# Mutating a minibinder against a bacterial lipocalin-like domain-containing protein

Target sequence: MTRCRCAILAALVWGCAAPVSPCGTGPVPVDLRGTWTYQGDQSAPPATLSGTLTITSQAGQAFTGTLDVTQTDISGPHPLSGPVTGCALDATSVDFGVLFTVEAAARRHLGTVKMDVTMDSLTNGTWVESGPSGPIASGTFKSARQSGP

Starting binder: MSLEELIREFAREYGLSDIDIEEILEEVLGGDEGDVEVAAAVIKSGDSYYALAVYRDEDEDEPPSYEAEGELSEEQARAFKRMFILEAREKARR

The predicted pose of the binder on its target:
């Protein structure tokens, strides 16, 4: 297996032509910046997630932002917030991770989703979430652009 | 020891057997307090996929730190691999 390695800031690479970006080297197919709703469902234990995905910066295929949701289960609402990093893999495929911190413990939320042809909806989303001891939950989600670019 | 060797060692400690590294990305991230080396890999073990990462600080007194996600689909493992690298880049910018 051939592997290529690149350094940040000044890539002095011997004989390597592999992509530097973890998202790929393709053109940016879509501008994801803006404010999006986030509406998710957790399957077990049952819960809903409702809030806002804000994408503030995009460089090529990579983007950053914040996810602010309220997770509502049988014991009531629980606010969760964290930074987002993600990739526009192609014209219709997006994934992103969110790092929530709950009582100093990291919880990672990974979403994978499709962009609708109108470029205003993220559809057929699925997510998984894990904590320090492994998987916690999984579910579905969808998002609609509220504003921007 | 290389970052790939560290990932293989971590995979064994994580309880994986018959591992196959399907993909690996390695970067050196510069920061105010020196460089951090990061590697993130997609690992296949049995019928499941895992994403593992190792972070090694230039400061010789700090042991490597690790992250793991699994059991996953191949697509999910590739996504976590990408997120490990992007998260590390964001930390280094601060």
């Amino acid at each position: 297996m051939t592997r290529c390695r690149c350094a940040i800031l000044a890539a002095l690479v011997w004989g390597c032509a592999a992509p530097v970006s973890p998202c790929g080297t393709g053109p940016v197919p879509v501008d994801l910046r803006g404010t999006w709703t986030y509406q998710g469902d957790q399957s077990a234990p049952p819960a809903t997630l409702s809030g806002t995905l804000t994408i503030t910066s995009q460089a090529g295929q990579a983007f950053t932002g914040t996810l602010d949701v309220t997770q509502t289960d049988i014991s009531g609402p629980h606010p969760l917030s964290g930074p987002v990093t993600g990739c526009a893999l192609d014209a219709t495929s997006v994934d992103f991770g969110v790092l929530f911190t709950v009582e100093a413990a990291a919880r990672r939320h990974l979403g994978t989703v499709k962009m609708d042809v109108t470029m205003d909806s993220l559809t057929n989303g699925t997510w998984v979430e894990s904590g320090p001891s492994g998987p916690i939950a999984s579910g579905t989600f969808k998002s609609a652009r509220q504003s921007g670019p | 020891m290389s970052l790939e060797e560290l990932i293989r060692e971590f995979a064994r400690e994580y309880g994986l057997s018959d591992i196959d590294i399907e993909e690996i990305l390695e970067e050196v991230l510069g920061g105010d307090e020196g460089d951090v080396e990061v590697a993130a890999a997609v690992i296949k073990s049995g019928d499941s996929y895992y994403a593992l990462a190792v972070y090694r600080d230039e400061d010789e007194d700090e042991p490597p730190s690790y992250e793991a996600e699994g059991e996953l689909s191949e697509e999910q493992a590739r996504a976590f691999k990408r997120m490990f690298i992007l998260e590390a880049r964001e930390k280094a910018r601060r």

All structures here are computed, and each mutation's effect is inferred from how a model rates the predicted interface, not from measurement.

## 1. E27→Y, F80→L, E87→K

Predicted affinity is far lower than for the parent, the best design so far, and no reliable pose emerges. In the binder's second helix, F80 lies against target R108, L110 and V128, while E87 forms a salt bridge with R108. Leucine offers less surface and lysine could repel the arginine, but neither can be separated from the change at E27, a marginal contact.

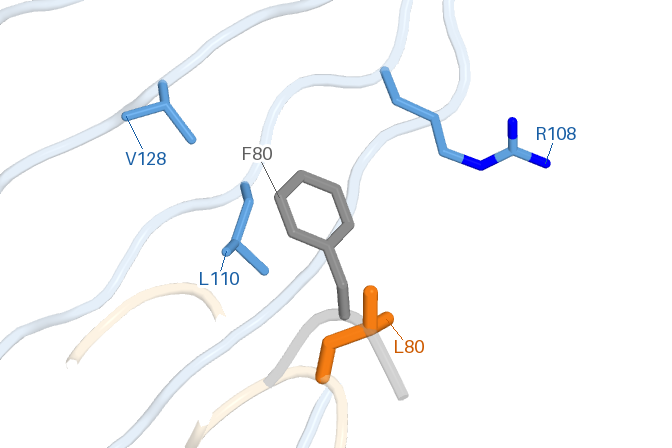
F80→L is overlaid on the parent's pose near target R108, L110 and V128, with the old side chain gray, the new one orange and target residues blue. These views use one predicted model apiece and draw its polar contacts as dashes; the text goes by what most predictions agree on, which may be fewer bonds.

## 2. E4→K, I24→T, M83→E

This mutant ranks much worse, and its placement is uncertain. Of the three binder residues, only M83 in helix 2 makes steady contact, resting on target T85, G86, F96 and G97. Burying a charge there is probably costly, though the other mutations could disturb the binder's fold.

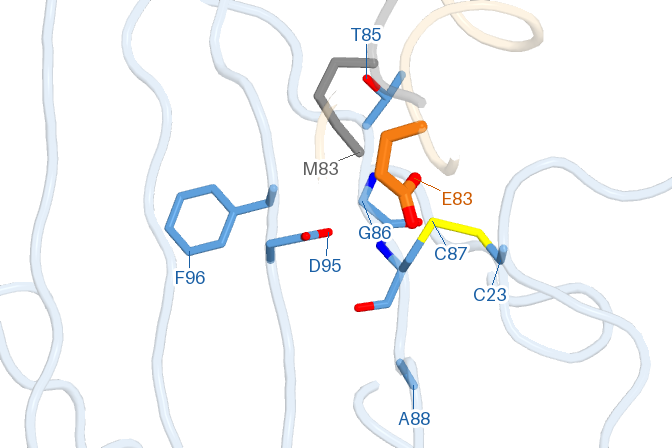
M83→E is overlaid on the parent's pose near target T85, G86, D95 and F96.

## 3. E26→R, L29→V, E69→F

Predicted affinity is essentially unchanged, so the parent stays. On binder strand 4, position 69 trades a hydrogen bond to target S130 for ring packing against R108, S130 and G131. The pose shifts, with gains and losses elsewhere that may cancel. Positions 26 and 29, on strand 1, make no lasting contact.

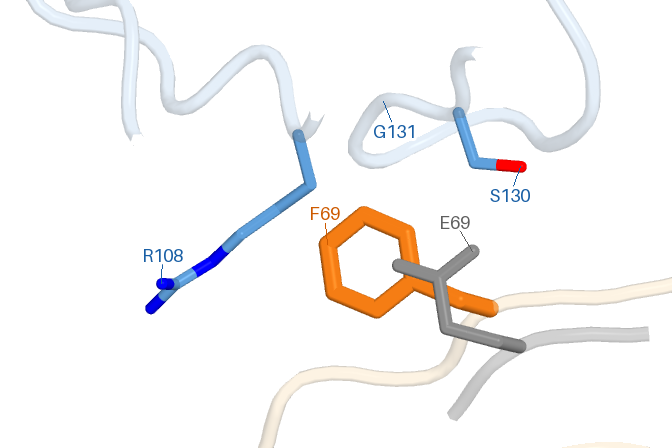
E69→F is shown with target R108, S130 and G131.

## 4. E67→Y, A79→R

The predicted effect is strongly negative, leaving no dependable pose. Tyrosine cannot reproduce the salt bridge from binder E67, on strand 4, to target R108. In helix 2, A79 sits against target D95 and L110, where a long, charged arginine may not fit despite the nearby acid. Either mutation could be responsible.

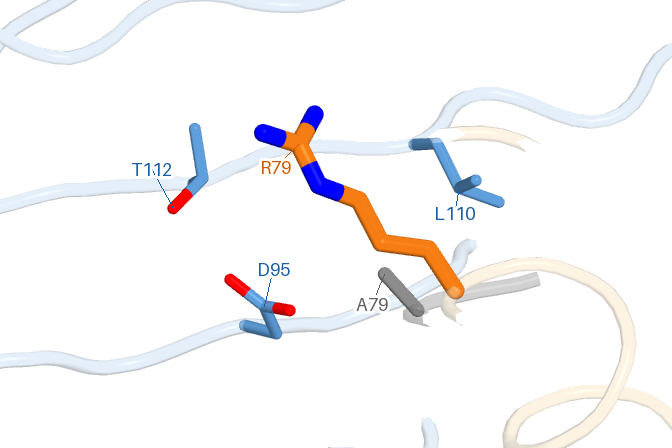
A79→R is shown with target D95, L110 and T112.

## 5. L29→F, L86→F

The pair is computed to be very unfavorable, and the model cannot place the binder with confidence. Binder L86, in helix 2, nestles against target P22, T85 and G86, where a rigid ring may be too bulky. L29 has no steady target contact, but enlarging it could affect the fold.

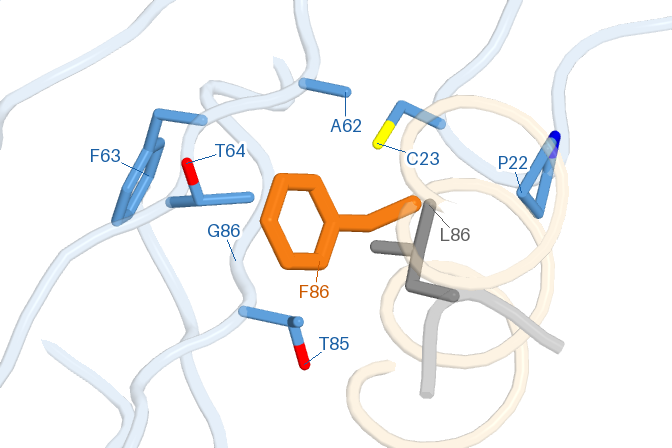
L86→F is overlaid on the parent's pose near target P22, A62, T85 and G86.

## 6. E26→Y, M83→L

This mutant ranks level with the parent and is not kept. Binder L83 still touches target F96 and G97 but loses T85 and G86 as the pose shifts, while position 26 stays out of contact. Methionine's full reach seems unnecessary here.

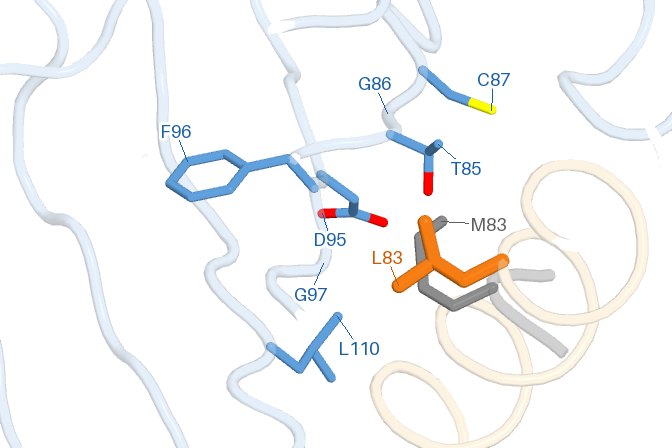
M83→L is shown with target T85, G86, F96 and G97.

## 7. A79→I, M83→T

Predicted affinity increases, and this mutant becomes the parent. Binder I79 meets target D95 and L110 as alanine did, with more nonpolar surface to offer. T83 keeps the packing on target F96 and G97 and adds a hydrogen bond to T85, involving backbone.

The pose shifts too: the hydrogen bond to target S130 passes from binder E69 to G70, and binder L86 reaches target A62. A snugger helix fit is plausible, but the credit belongs to the pair.

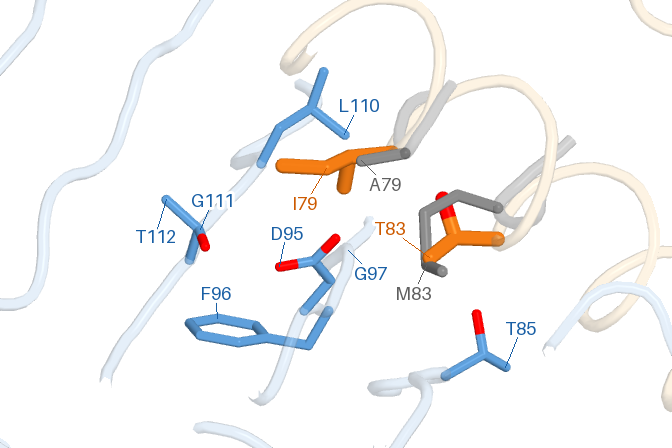
M83→T and A79→I are shown with target T85, D95, F96, G97 and L110.

## 8. Y14→A, A68→S

The predicted effect is neutral, and the parent is retained. Truncating Y14, in binder helix 1, removes a hydrogen bond to the backbone of target P132. On strand 4, S68 only grazes target G131 and P132, as alanine did. Binder G70 swaps its bond to target S130 for one to G134, and binder E69 picks up S130, which may compensate.

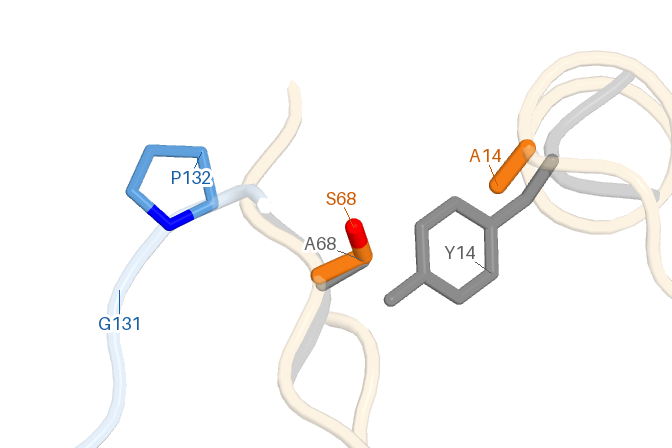
A68→S and Y14→A are shown with target G131 and P132.

## 9. Q76→V, L86→S

Predicted affinity drops sharply, with no trustworthy pose. Both binder residues are in helix 2: Q76 rests on target V128, and L86 on P22, A62, T85 and G86. Serine would leave much of leucine's space empty, while valine is shorter than glutamine and less suited to a helix. Both could contribute.

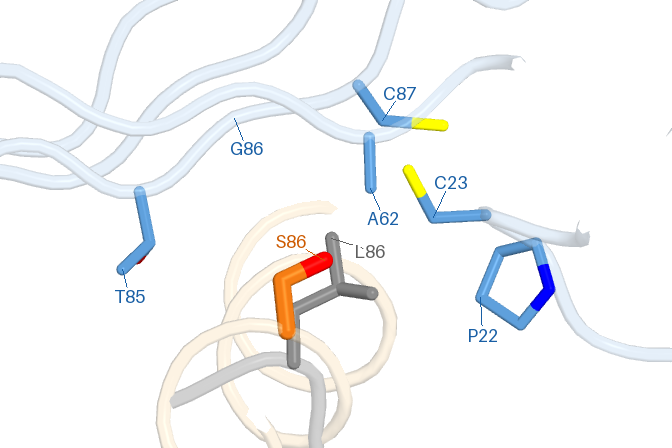
L86→S is shown with target P22, A62, T85 and G86.

## 10. E27→D, A68→I, T83→N

This combination ranks far worse and yields no convincing pose. Asparagine lacks the methyl group of binder T83 and may be too polar against target F96 and G97. Isoleucine could also crowd binder position 68, next to target G131 and P132. E27 has no steady contact to lose.

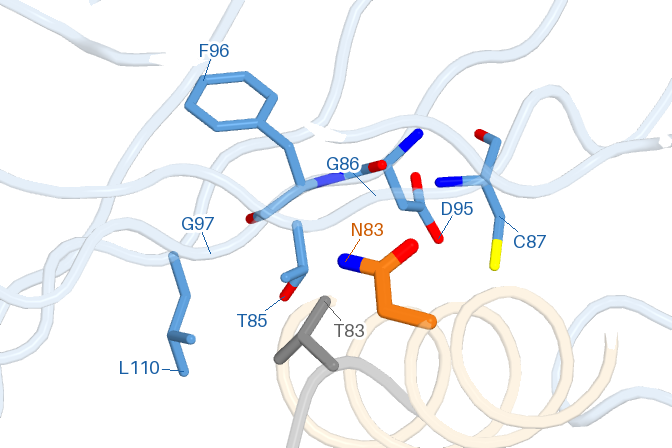
T83→N is overlaid on the parent's pose near target T85, F96 and G97.

## 11. E69→F, T83→M

Predicted affinity is much lower. Binder F69 adds target S130 to the existing R108 contact, while M83 covers target G86, F96 and G97 but gives up the hydrogen bond to T85. Binder G70 also loses its bond to target S130.

Since F69 and M83 coexisted without penalty in mutant 3, this suggests that threonine matters in the new parent, perhaps alongside I79, though the reversion is not tested alone.

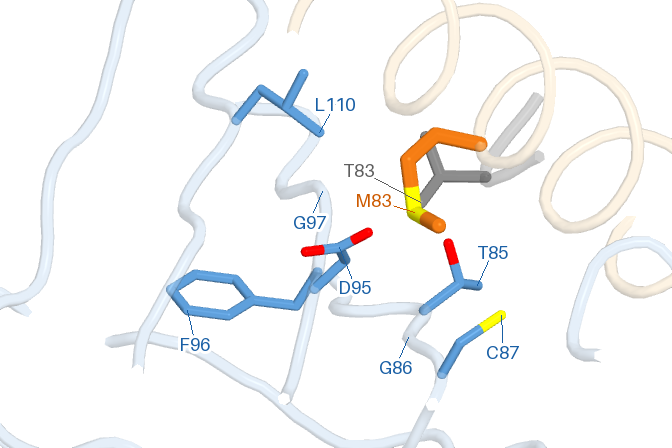
T83→M is shown with target G86, F96 and G97.

## 12. E26→P, G70→S

The predicted effect is large and negative. In a binder loop, position 70 loses its backbone hydrogen bond to target S130, and serine merely brushes G134 and P135. Mutant 8 lost that bond harmlessly, so contacts explain little. The loop may need glycine's flexibility, or proline may disrupt strand 1 at a position that tolerated arginine and tyrosine.

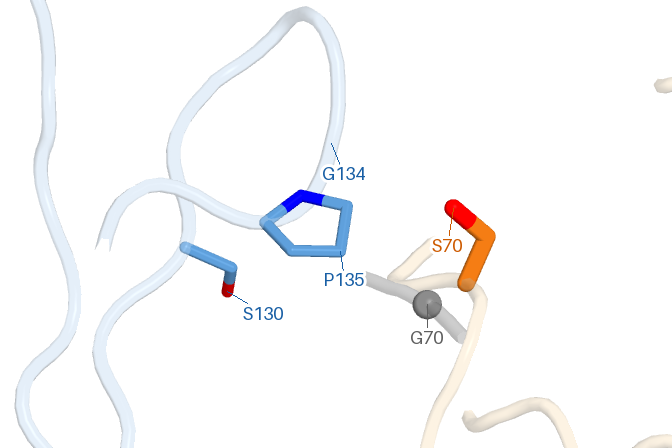
G70→S is shown with target S130, G134 and P135.

## 13. E71→Q, E87→N

Predicted affinity holds about steady, and the parent stands. Binder loop position 71 remains peripheral, near target P135. Binder N87 abandons the salt bridge to target R108 and only skims P83, T85 and L99. That bridge appears dispensable, possibly because binder E67 also pairs with R108.

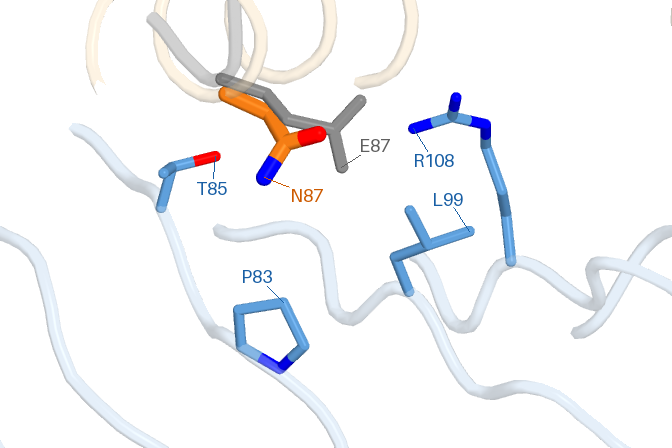
E87→N is shown with target P83, T85, L99 and R108.

## 14. E37→L, E67→Q

These mutations are computed to be highly unfavorable. Binder Q67 loses both the salt bridge and the packing with target R108. The pose shifts, and binder L25 and R89 stop packing on target P22, although binder E69 now pairs with R108. Position 37, on strand 2, makes no steady contact, so the lost charge at 67 is the likelier cause.

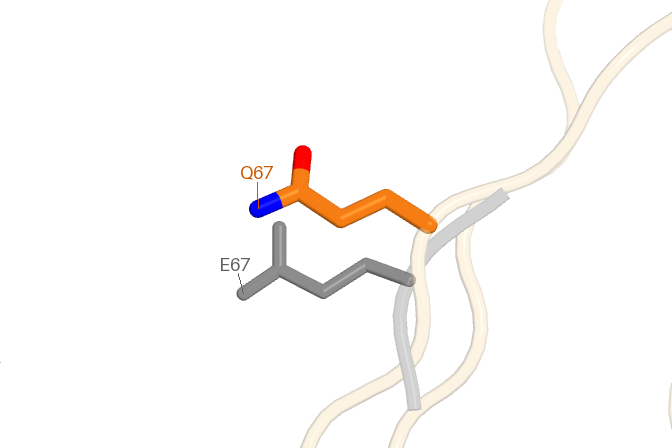
E67→Q is shown with the old binder overlaid on the new pose and no target residue close enough to draw.

## 15. E27→V, Q76→M

This mutant ranks far below the parent. Binder M76 reaches target L110 as well as V128, while position 27 stays out of contact. However, the pose moves: binder F80 leaves target L110, L25 leaves target P22, and G70 loses its hydrogen bond. Methionine may gain its contact at the expense of more useful ones.

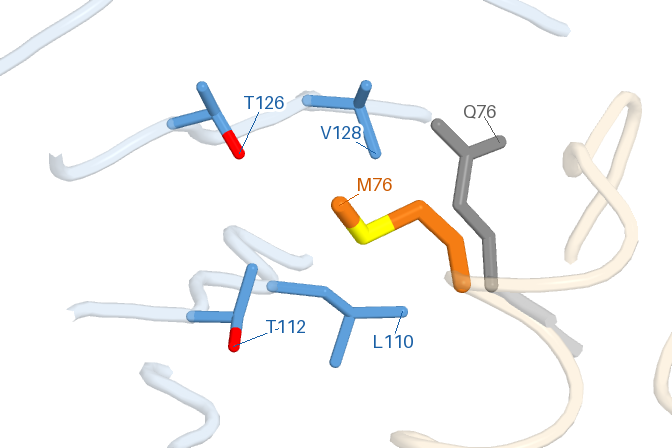
Q76→M is shown near target L110 and V128, with the old binder overlaid on the new pose.

## 16. E27→D, G30→E, E69→H

Predicted affinity is higher, and all three mutations are carried forward. Binder H69 keeps the packing on target R108 and both touches and hydrogen-bonds to S130, while binder G70 releases its bond to that serine. Histidine combines a flat ring with polar nitrogens, which seems to suit this spot. D27 and E30 make no steady contact but could help through strand 1.

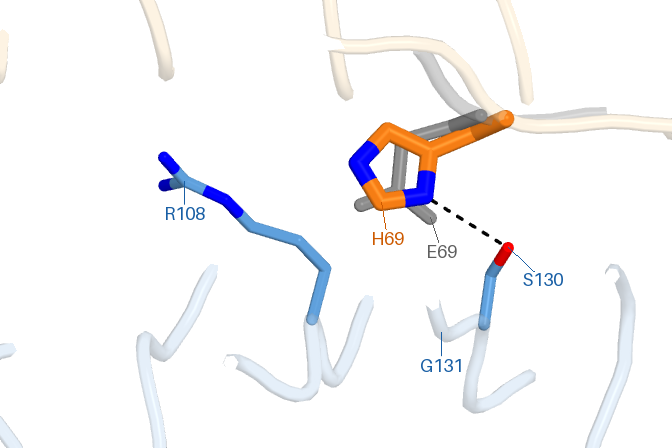
E69→H is shown with target R108, S130 and G131.

## 17. L86→N, A92→K

Predicted affinity decreases steeply, so the parent is kept. Where binder L86 sat firmly on target P22, A62, T85 and G86, asparagine makes only glancing contact with C23, A62 and T85. The pose shifts, costing binder H69 its bond to target S130 and F80 its contact with target L110. Position 92, near the helix end, stays clear of the target, which points to the lost leucine.

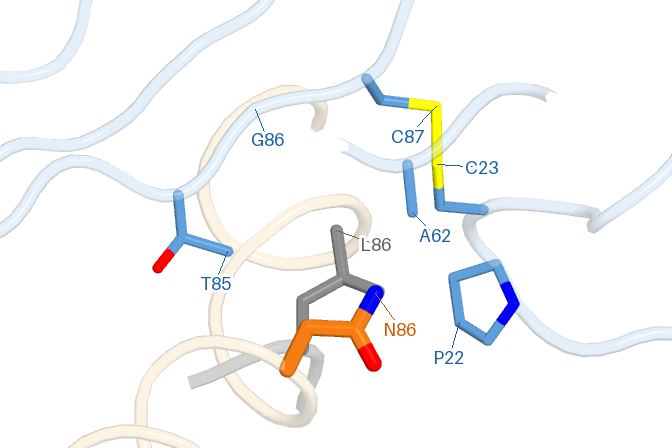
L86→N is shown with target P22, C23, A62, T85 and G86.

## What this target wants

The best design is mutant 16, carrying E27→D, G30→E, E69→H, A79→I and M83→T. It ranks far better than the start, and its interface is predicted with confidence.

Final sequence: MSLEELIREFAREYGLSDIDIEEILEDVLEGDEGDVEVAAAVIKSGDSYYALAVYRDEDEDEPPSYEAHGELSEEQARIFKRTFILEAREKARR

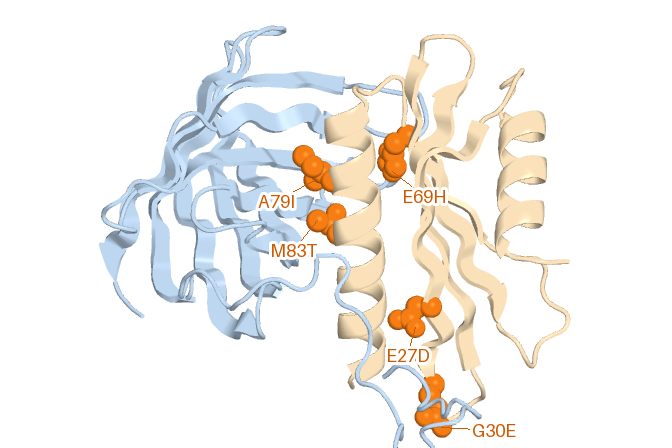
The final complex is shown with the target pale blue, the binder pale orange and side chains that differ from the start as orange spheres.

The predictions favor a helix laid across the target's strands. They support nonpolar binder residues at I79 and F80 against target L110, a compact, hydrogen-bonding T83 by target T85, F96 and G97, and a medium aliphatic L86 by target P22 and A62. Binder R82 pairs with target D95, and L25, I85 and R89 gather around target P22, though these go unmutated.

On strand 4, the predictions favor an acid at binder position 67 for target R108 and a polar ring at 69 for target S130. The second acid, binder E87, appears optional.

As most evidence comes from combined mutations, the cautions are inferences. In the binder, avoid aromatic or polar residues at 86, glutamate or asparagine at 83, arginine at 79, lysine at 87 and proline in strand 1, and be wary of replacing E67, G70 or Q76.